The target was a DUF1488 domain-containing protein from the Sinorhizobium/Ensifer group.

Target sequence: MTKKLDWIVSAAVRYHGVTFSVPRPGRHDEILRPLYQLNAAAAVNGEEGFLTRTGHFLDRREAKRLAVEAGQFRKSARPETDELYTEDLW

Starting minibinder: MSEEELEEEAERISREILRVMRSLLEKKGDKPVIVIAEEDEDMSDLMELLYRRLPAILSGAPGIKFVAERDPEENRITITVRAA

Here is the predicted structure of the unmutated complex.
């Protein structure tokens, strides 16, 4: 039986139970800027996170753990934290 | 929430989704935009309305192509959108 493998594929913002995403090498501001222009409260209240290959939304902490486990995490100039940022991936 | 209120909310959410997708497509050219509707609570009625309403709205939107996929095991609808 083939086990489903999972990894980070997109930057994502979840708002009112709906997730918007842009695939790599996309960044969260590519979603947040048009969201802010249409509804500033939606941009402020949106959850920033990531989508996985299997379509799961993960917040930055969950996504950091998956990215490390999947070998996607790359050291960057950003201070290391328990939260994943797109700079850590692409 | 009444049936009427659910219908109004689904329509409002669908129109907001369309506007965001158009803005993303305009700025990204032919880069795909993925919209996923998930729920962590009892909003089965709203999800059914979104599943019906959002594709209908997207079908009428010029310059957009989309694919809608439903995953009942994950209680999820995935809509992949790109510029036509």
């Amino acid at each position: 039986m083939t086990k489903k493998l999972d990894w980070i594929v997109s930057a994502a913002v979840r708002y009112h139970g709906v997730t918007f995403s842009v695939p790599r090498p996309g960044r969260h501001d590519e979603i947040l800027r048009p969201l802010y222009q249409l509804n500033a409260a939606a941009a402020v209240n949106g959850e920033e996170g990531f989508l996985t290959r299997t379509g799961h939304f993960l917040d930055r902490r969950e996504a950091k753990r998956l990215a490390v486990e999947a070998g996607q995490f790359r050291k960057s100039a950003r201070p290391e934290t328990d939260e994943l940022y797109t700079e850590d991936l692409w | 929430m009444s049936e009427e209120e659910l219908e109004e909310e689904a329509e409002r959410i669908s129109r907001e989704i369309l506007r965001v997708m158009r803005s993303l497509l305009e700025k990204k050219g032919d880069k795909p935009v993925i919209v996923i509707a998930e729920e962590d609570e009892d909003m089965s009625d709203l999800m059914e309305l979104l599943y019906r309403r959002l594709p209908a709205i997207l079908s009428g939107a010029p310059g957009i192509k989309f694919v809608a996929e439903r995953d009942p095991e994950e209680n999820r609808i995935t809509i992949t959108v790109r510029a036509a």

All structures and binding effects described here were computed, and none was measured.

We begin with a binder mutant that had tryptophan in place of Arg12, glycine in place of Lys27, glutamate in place of Ile34 and tyrosine in place of Ala37. Predicted binding weakened relative to the starting design. Ile34, on the binder's first strand, had made backbone hydrogen bonds with the target's Ser21, but the mutant had no reliable placement, so its contacts could not explain the loss.

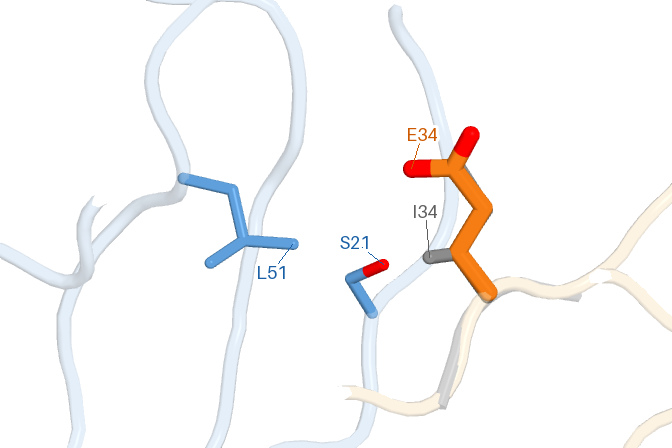
Glutamate in place of Ile34 near the target's Ser21 and Leu51, with the old side chain gray, the new one orange and target residues blue. Throughout, dashed lines are the polar contacts of just the one model drawn; the text counts only contacts that most of the models share.

Modelling arginine in place of Lys27 and lysine in place of Val35 suggested poorer binding, again with an uncertain pose. The binder's Val35 had rested against the target's Phe20, and a charged side chain may have suited that aromatic surface badly.

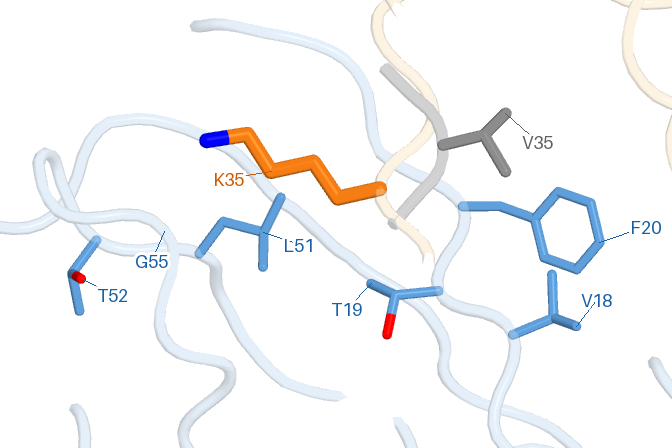
Lysine in place of Val35, with target residues including Val18, Thr19 and Phe20.

Arginine in place of Glu39 is worth a look, because it greatly improved predicted binding. The glutamate, on the first strand, had no lasting target contact, whereas the arginine hydrogen-bonded to the backbone of the target's His16. Further away, the binder's Leu24, Lys28 and Lys31 gained contacts with the target's Phe20, Val22 and Arg24, respectively. Securing the strand's end may have seated the whole binder better. This became the best design so far.

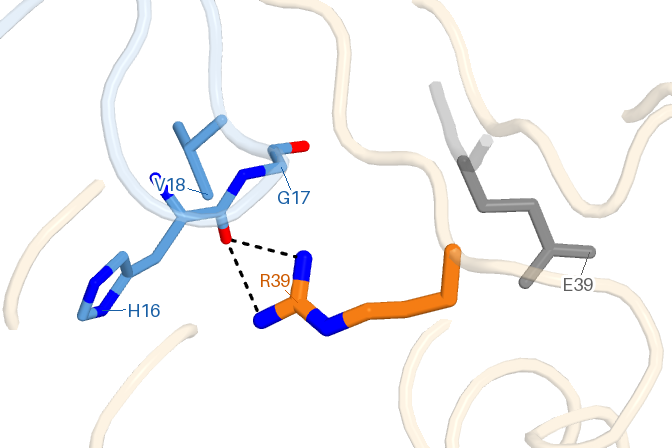
Arginine in place of Glu39 beside the target's His16, Gly17 and Val18.

With phenylalanine in place of Glu16, lysine in place of Ser23, proline in place of Val35 and leucine in place of Ala37, predicted binding fell far below the best design so far. The new phenylalanine reached the target's Tyr15, Phe20, Leu35 and Ala42. However, binder position 35 let go of the target's Phe20, and Ile34 lost its backbone pairing with the target's Ser21. Proline lacks an amide hydrogen and may have distorted the strand.

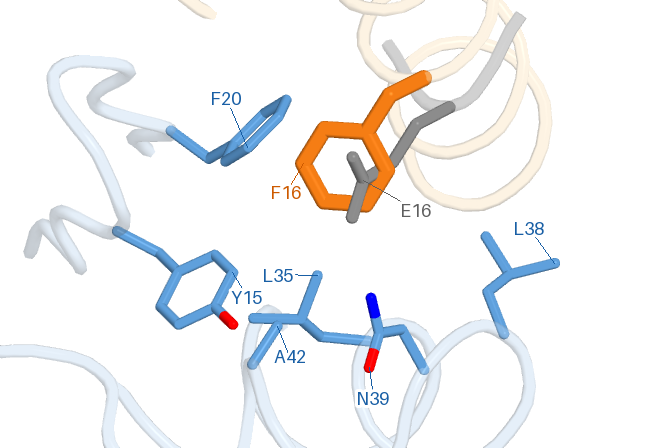
Phenylalanine in place of Glu16 among the target's Tyr15, Phe20, Leu35, Leu38, Asn39 and Ala42.

For threonine in place of Val20 and methionine in place of Lys28, the calculation suggested better binding. Both sat on the binder's first helix. Threonine kept the contact with the target's Phe20 but lost Leu35 and Leu38. Methionine gave up a salt bridge with the target's Glu30 and stayed against its Val22, a plausible partner for a nonpolar chain. Since contacts were mostly lost, they did not explain the gain. Both mutations were carried forward.

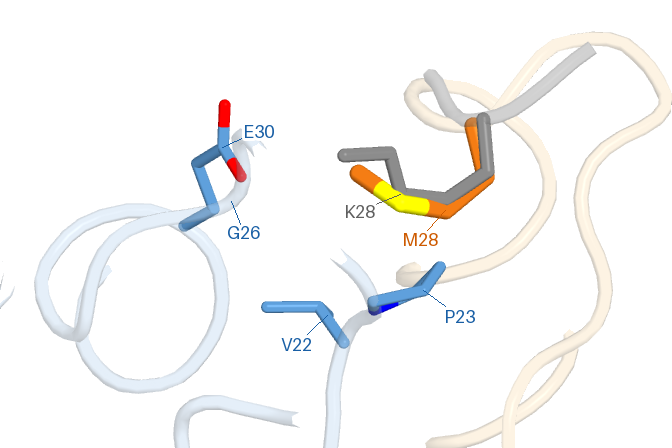
Methionine in place of Lys28 near the target's Val22, Pro23 and Glu30.

The mutant with glutamine in place of Glu16, arginine in place of Lys27, tryptophan in place of Pro32 and valine in place of Ala37 improved predicted binding. The neutral glutamine settled against the target's Asn39, which glutamate had only grazed, and the binder's Ile17 regained contact with the target's Phe20. Arginine sat near the target's like-charged Arg33, while tryptophan and valine made only glancing contacts. No single mutation could take the credit, and all four entered the best design so far.

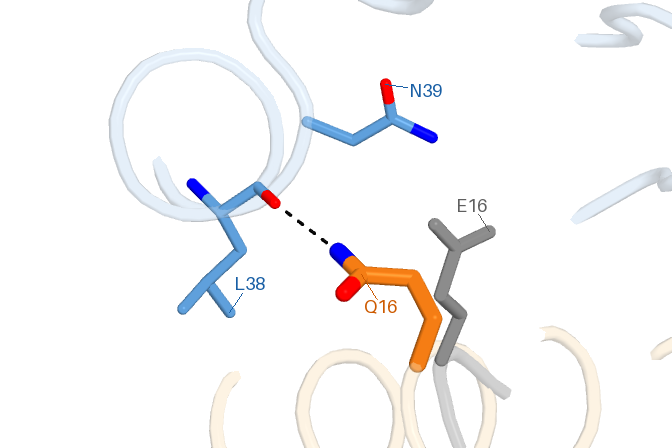
Glutamine in place of Glu16 beside the target's Leu38 and Asn39.

Leucine in place of Ile57 left predicted binding about level with the best design so far. Neither side chain, on the binder's second helix, held a target contact. The binder's Arg27 now leaned on the target's Arg33, but the mutation was not kept.

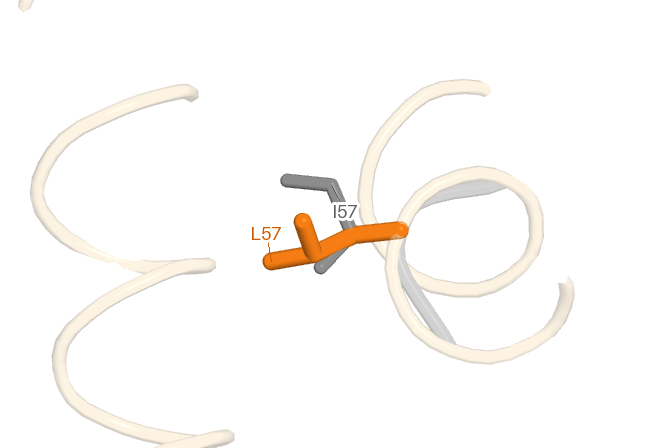
Leucine in place of Ile57, with no target residue close enough to draw.

Modelling glutamate in place of Leu24, methionine in place of Ile34, glycine in place of Ile36 and glutamine in place of Val37 suggested far poorer binding, with no dependable pose. The binder's Leu24 had nestled among the target's Phe20, Val22, Ile31 and Pro34, where burying a charge would probably be costly. Glycine also removed a side chain that had met the target's Leu51.

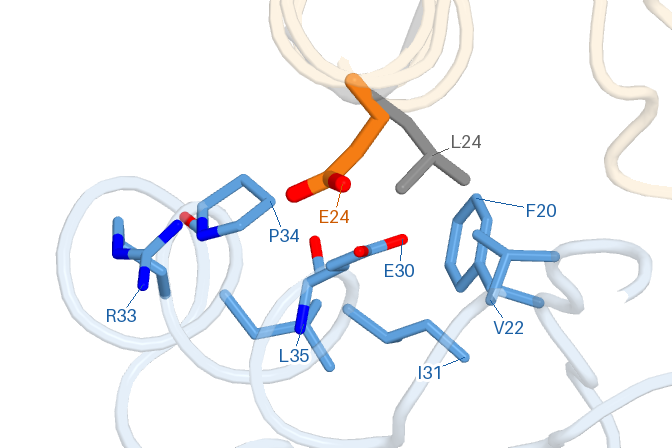
Glutamate in place of Leu24, laid onto the earlier design's pose, near the target's Phe20, Val22, Ile31 and Pro34.

Now consider proline in place of Asp40, which hardly moved predicted binding. This loop position made no steady target contact with either residue, and aspartate stayed.

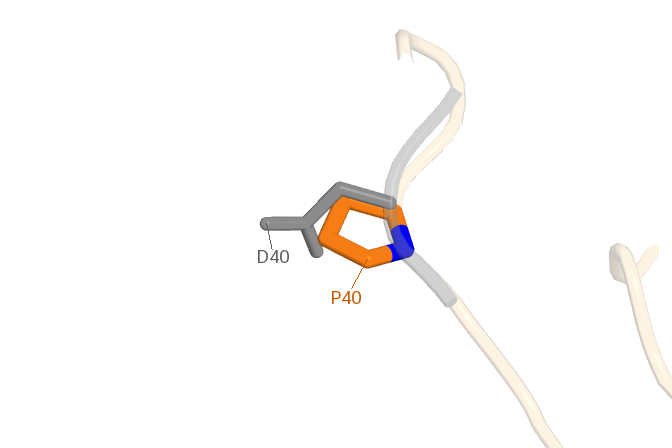
Proline in place of Asp40, with no target residue within drawing range.

With glutamate in place of Val33 and serine in place of Arg39, predicted binding weakened sharply, and the binder could not be placed with confidence. Val33 had only brushed the target's Ser21, but Arg39 had supplied the hydrogen bond to the target's His16. Serine was probably too short to replace it, although the added charge on the strand may also have mattered.

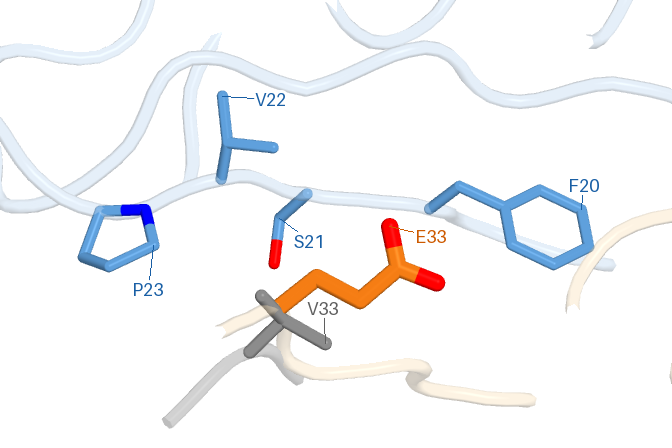
Glutamate in place of Val33 near the target's Phe20, Ser21, Val22 and Pro23.

The calculation for leucine in place of Arg19, aspartate in place of Val33, threonine in place of Val35 and leucine in place of Arg39 suggested far poorer binding. No convincing pose emerged. Leucine's side chain could not donate arginine's hydrogen bond, and threonine put a hydroxyl where valine had met the target's Phe20; either may have contributed.

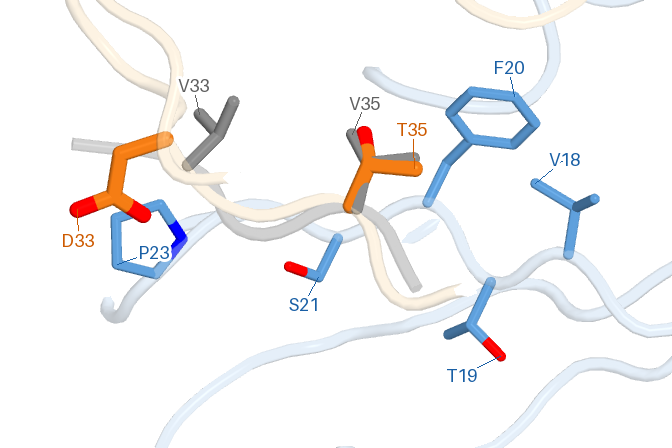
Threonine in place of Val35 and aspartate in place of Val33, with the target's Val18 to Ser21 and Pro23.

Alanine in place of Leu6, alanine in place of Thr20, glutamate in place of Arg27 and threonine in place of Ile34 deserve a look, because together they impaired predicted binding. Glutamate turned the like-charge pairing with the target's Arg33 into a salt bridge, positions 20 and 34 kept their partners, and position 6 still had none. The binder's Val37 gained the target's Val18, while Ile17 lost the target's Phe20. These contacts gave no clear explanation.

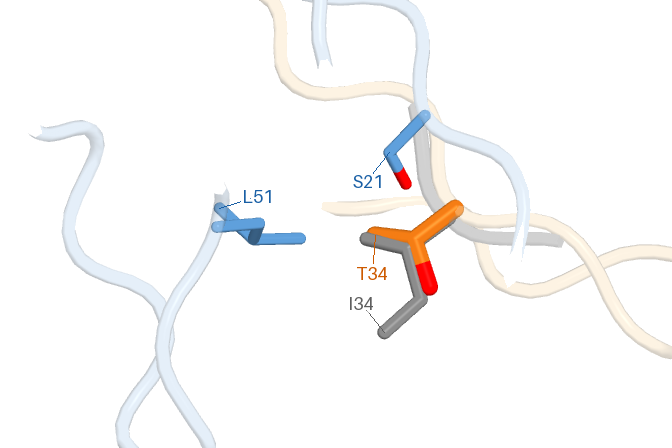
Threonine in place of Ile34 beside the target's Ser21 and Leu51.

With alanine in place of Arg27, phenylalanine in place of Ile34, alanine in place of Ile36 and glutamine in place of Arg39, predicted binding dropped far below the best design so far. The strand stayed paired, and phenylalanine still reached the target's Leu51. But Ala36 did not, and Gln39 lost the hydrogen bond to the target's His16. Backbone pairing alone was apparently insufficient.

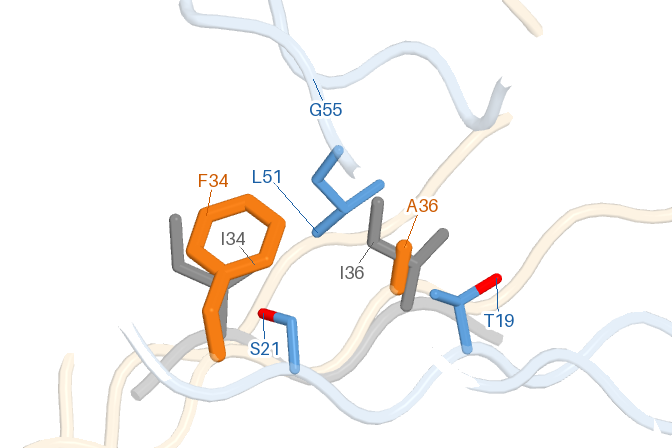
Phenylalanine in place of Ile34 and alanine in place of Ile36 near the target's Thr19, Ser21, Leu51 and Gly55.

Modelling glutamate in place of Arg27, glutamate in place of Lys31, aspartate in place of Ile34 and isoleucine in place of Val37 suggested poorer binding. The salt bridge with the target's Arg33 appeared again. However, the binder's Glu31 drew away from the target's Pro23, and Asp34 kept its backbone bonds but lost the target's Leu51. The lost packing may have outweighed the charge pairing.

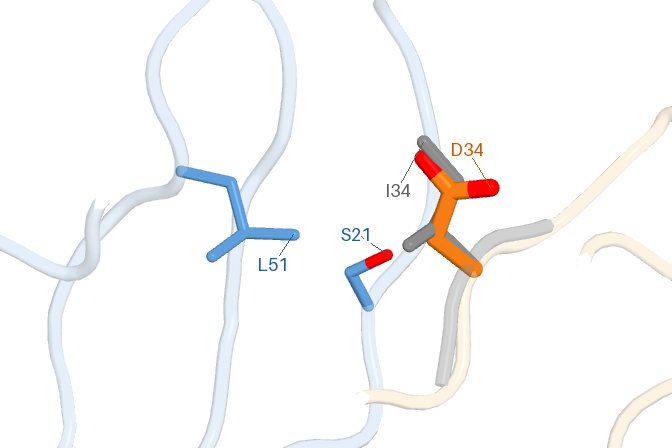
Aspartate in place of Ile34 with the target's Ser21 and Leu51.

Take next leucine in place of Lys31 and threonine in place of Ile34, which left predicted binding essentially unmoved. Leucine lay against the target's Pro23 as lysine had. Threonine, branched like isoleucine, preserved the contacts with the target's Ser21 and Leu51. Neither was adopted.

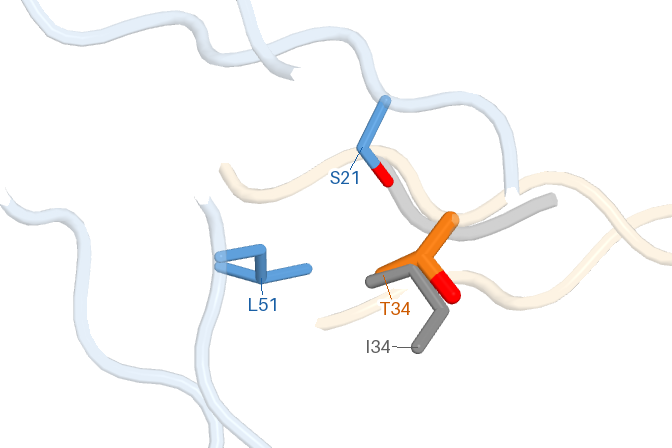
Threonine in place of Ile34 near the target's Ser21 and Leu51.

With phenylalanine in place of Thr20, threonine in place of Val33, leucine in place of Ile34 and histidine in place of Val35, predicted binding weakened greatly, and the pose was unresolved. Binder positions 20 and 35 had both touched the target's Phe20, so two bulky rings may have crowded it.

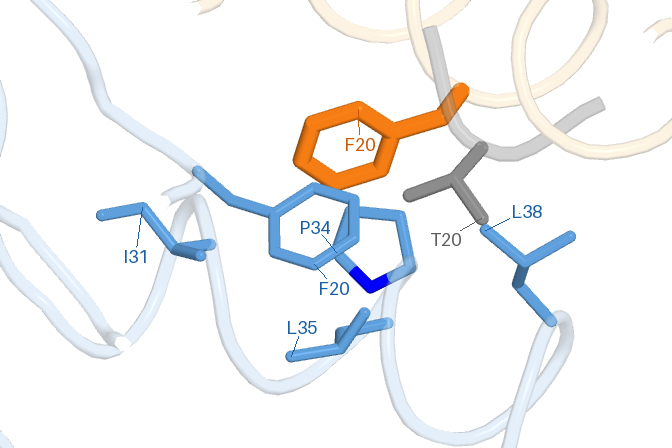
Phenylalanine in place of Thr20 among the target's Phe20, Ile31, Pro34, Leu35 and Leu38.

For arginine in place of Ser59, the calculation suggested about the same binding. This second-helix position had no lasting target contact before or after, and serine remained.

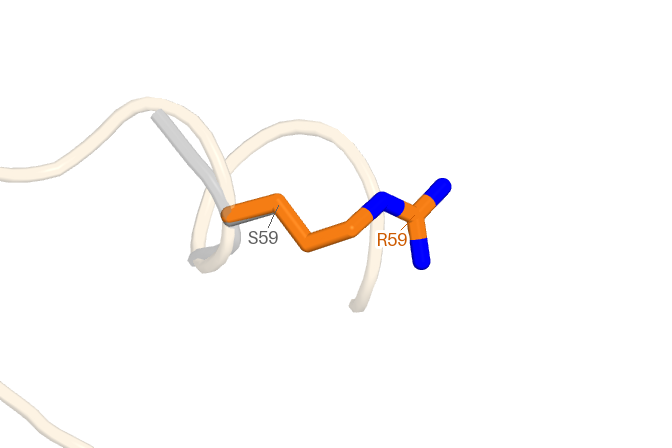
Arginine in place of Ser59, with no target residue near enough to show.

Alanine in place of Ser23 and threonine in place of Ile34 made little difference to predicted binding. Alanine fitted against the target's Pro34, which serine had only skimmed, and the binder's Val37 gained the target's Val18. Threonine again kept isoleucine's contacts. These mutations were also left out.

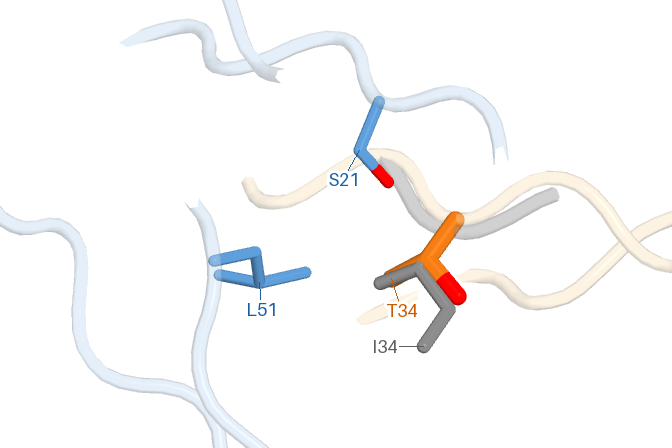
Threonine in place of Ile34 alongside the target's Ser21 and Leu51.

The best design overall therefore carried Gln16, Thr20, Arg27, Met28, Trp32, Val37 and Arg39. It was predicted to bind far better than the start, with a confidently modelled interface.

Final design: MSEEELEEEAERISRQILRTMRSLLERMGDKWVIVIVERDEDMSDLMELLYRRLPAILSGAPGIKFVAERDPEENRITITVRAA

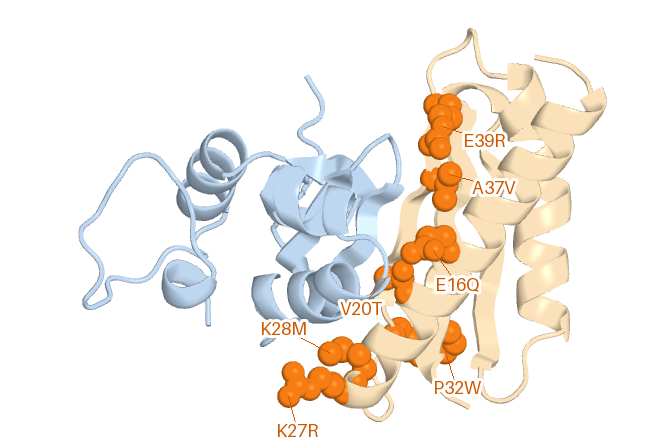
The final complex, with the target pale blue, the binder pale orange and side chains that differ from the start as orange spheres.

So what did this target want? The predictions favored a binder strand whose positions 34, 36 and 38 paired with the backbone of the target's Ser21, Thr19 and Gly17. They favored arginine at 39, bonding to the target's His16, the only mutation to bring a large gain by itself. On that strand, valine at 35 met the target's Phe20, while isoleucine at 36 and isoleucine or threonine at 34 met its Leu51.

From the helix, the predictions favored nonpolar Ile17, Leu24 and Met28, with a small residue at 20, covering the target's Val18, Phe20 and Val22. Glutamine at 16 met the target's Asn39, and lysine or leucine at loop position 31 met its Pro23.

They disfavored mutants that replaced Arg39 or Val35, shrank Ile36, crowded position 20 or put acidic residues at 24, 33 or 34, although these mutations always came with others. A salt bridge to the target's Arg33 rescued neither mutant that formed it, and the mutations at 40, 57 and 59, off the interface, brought no predicted benefit.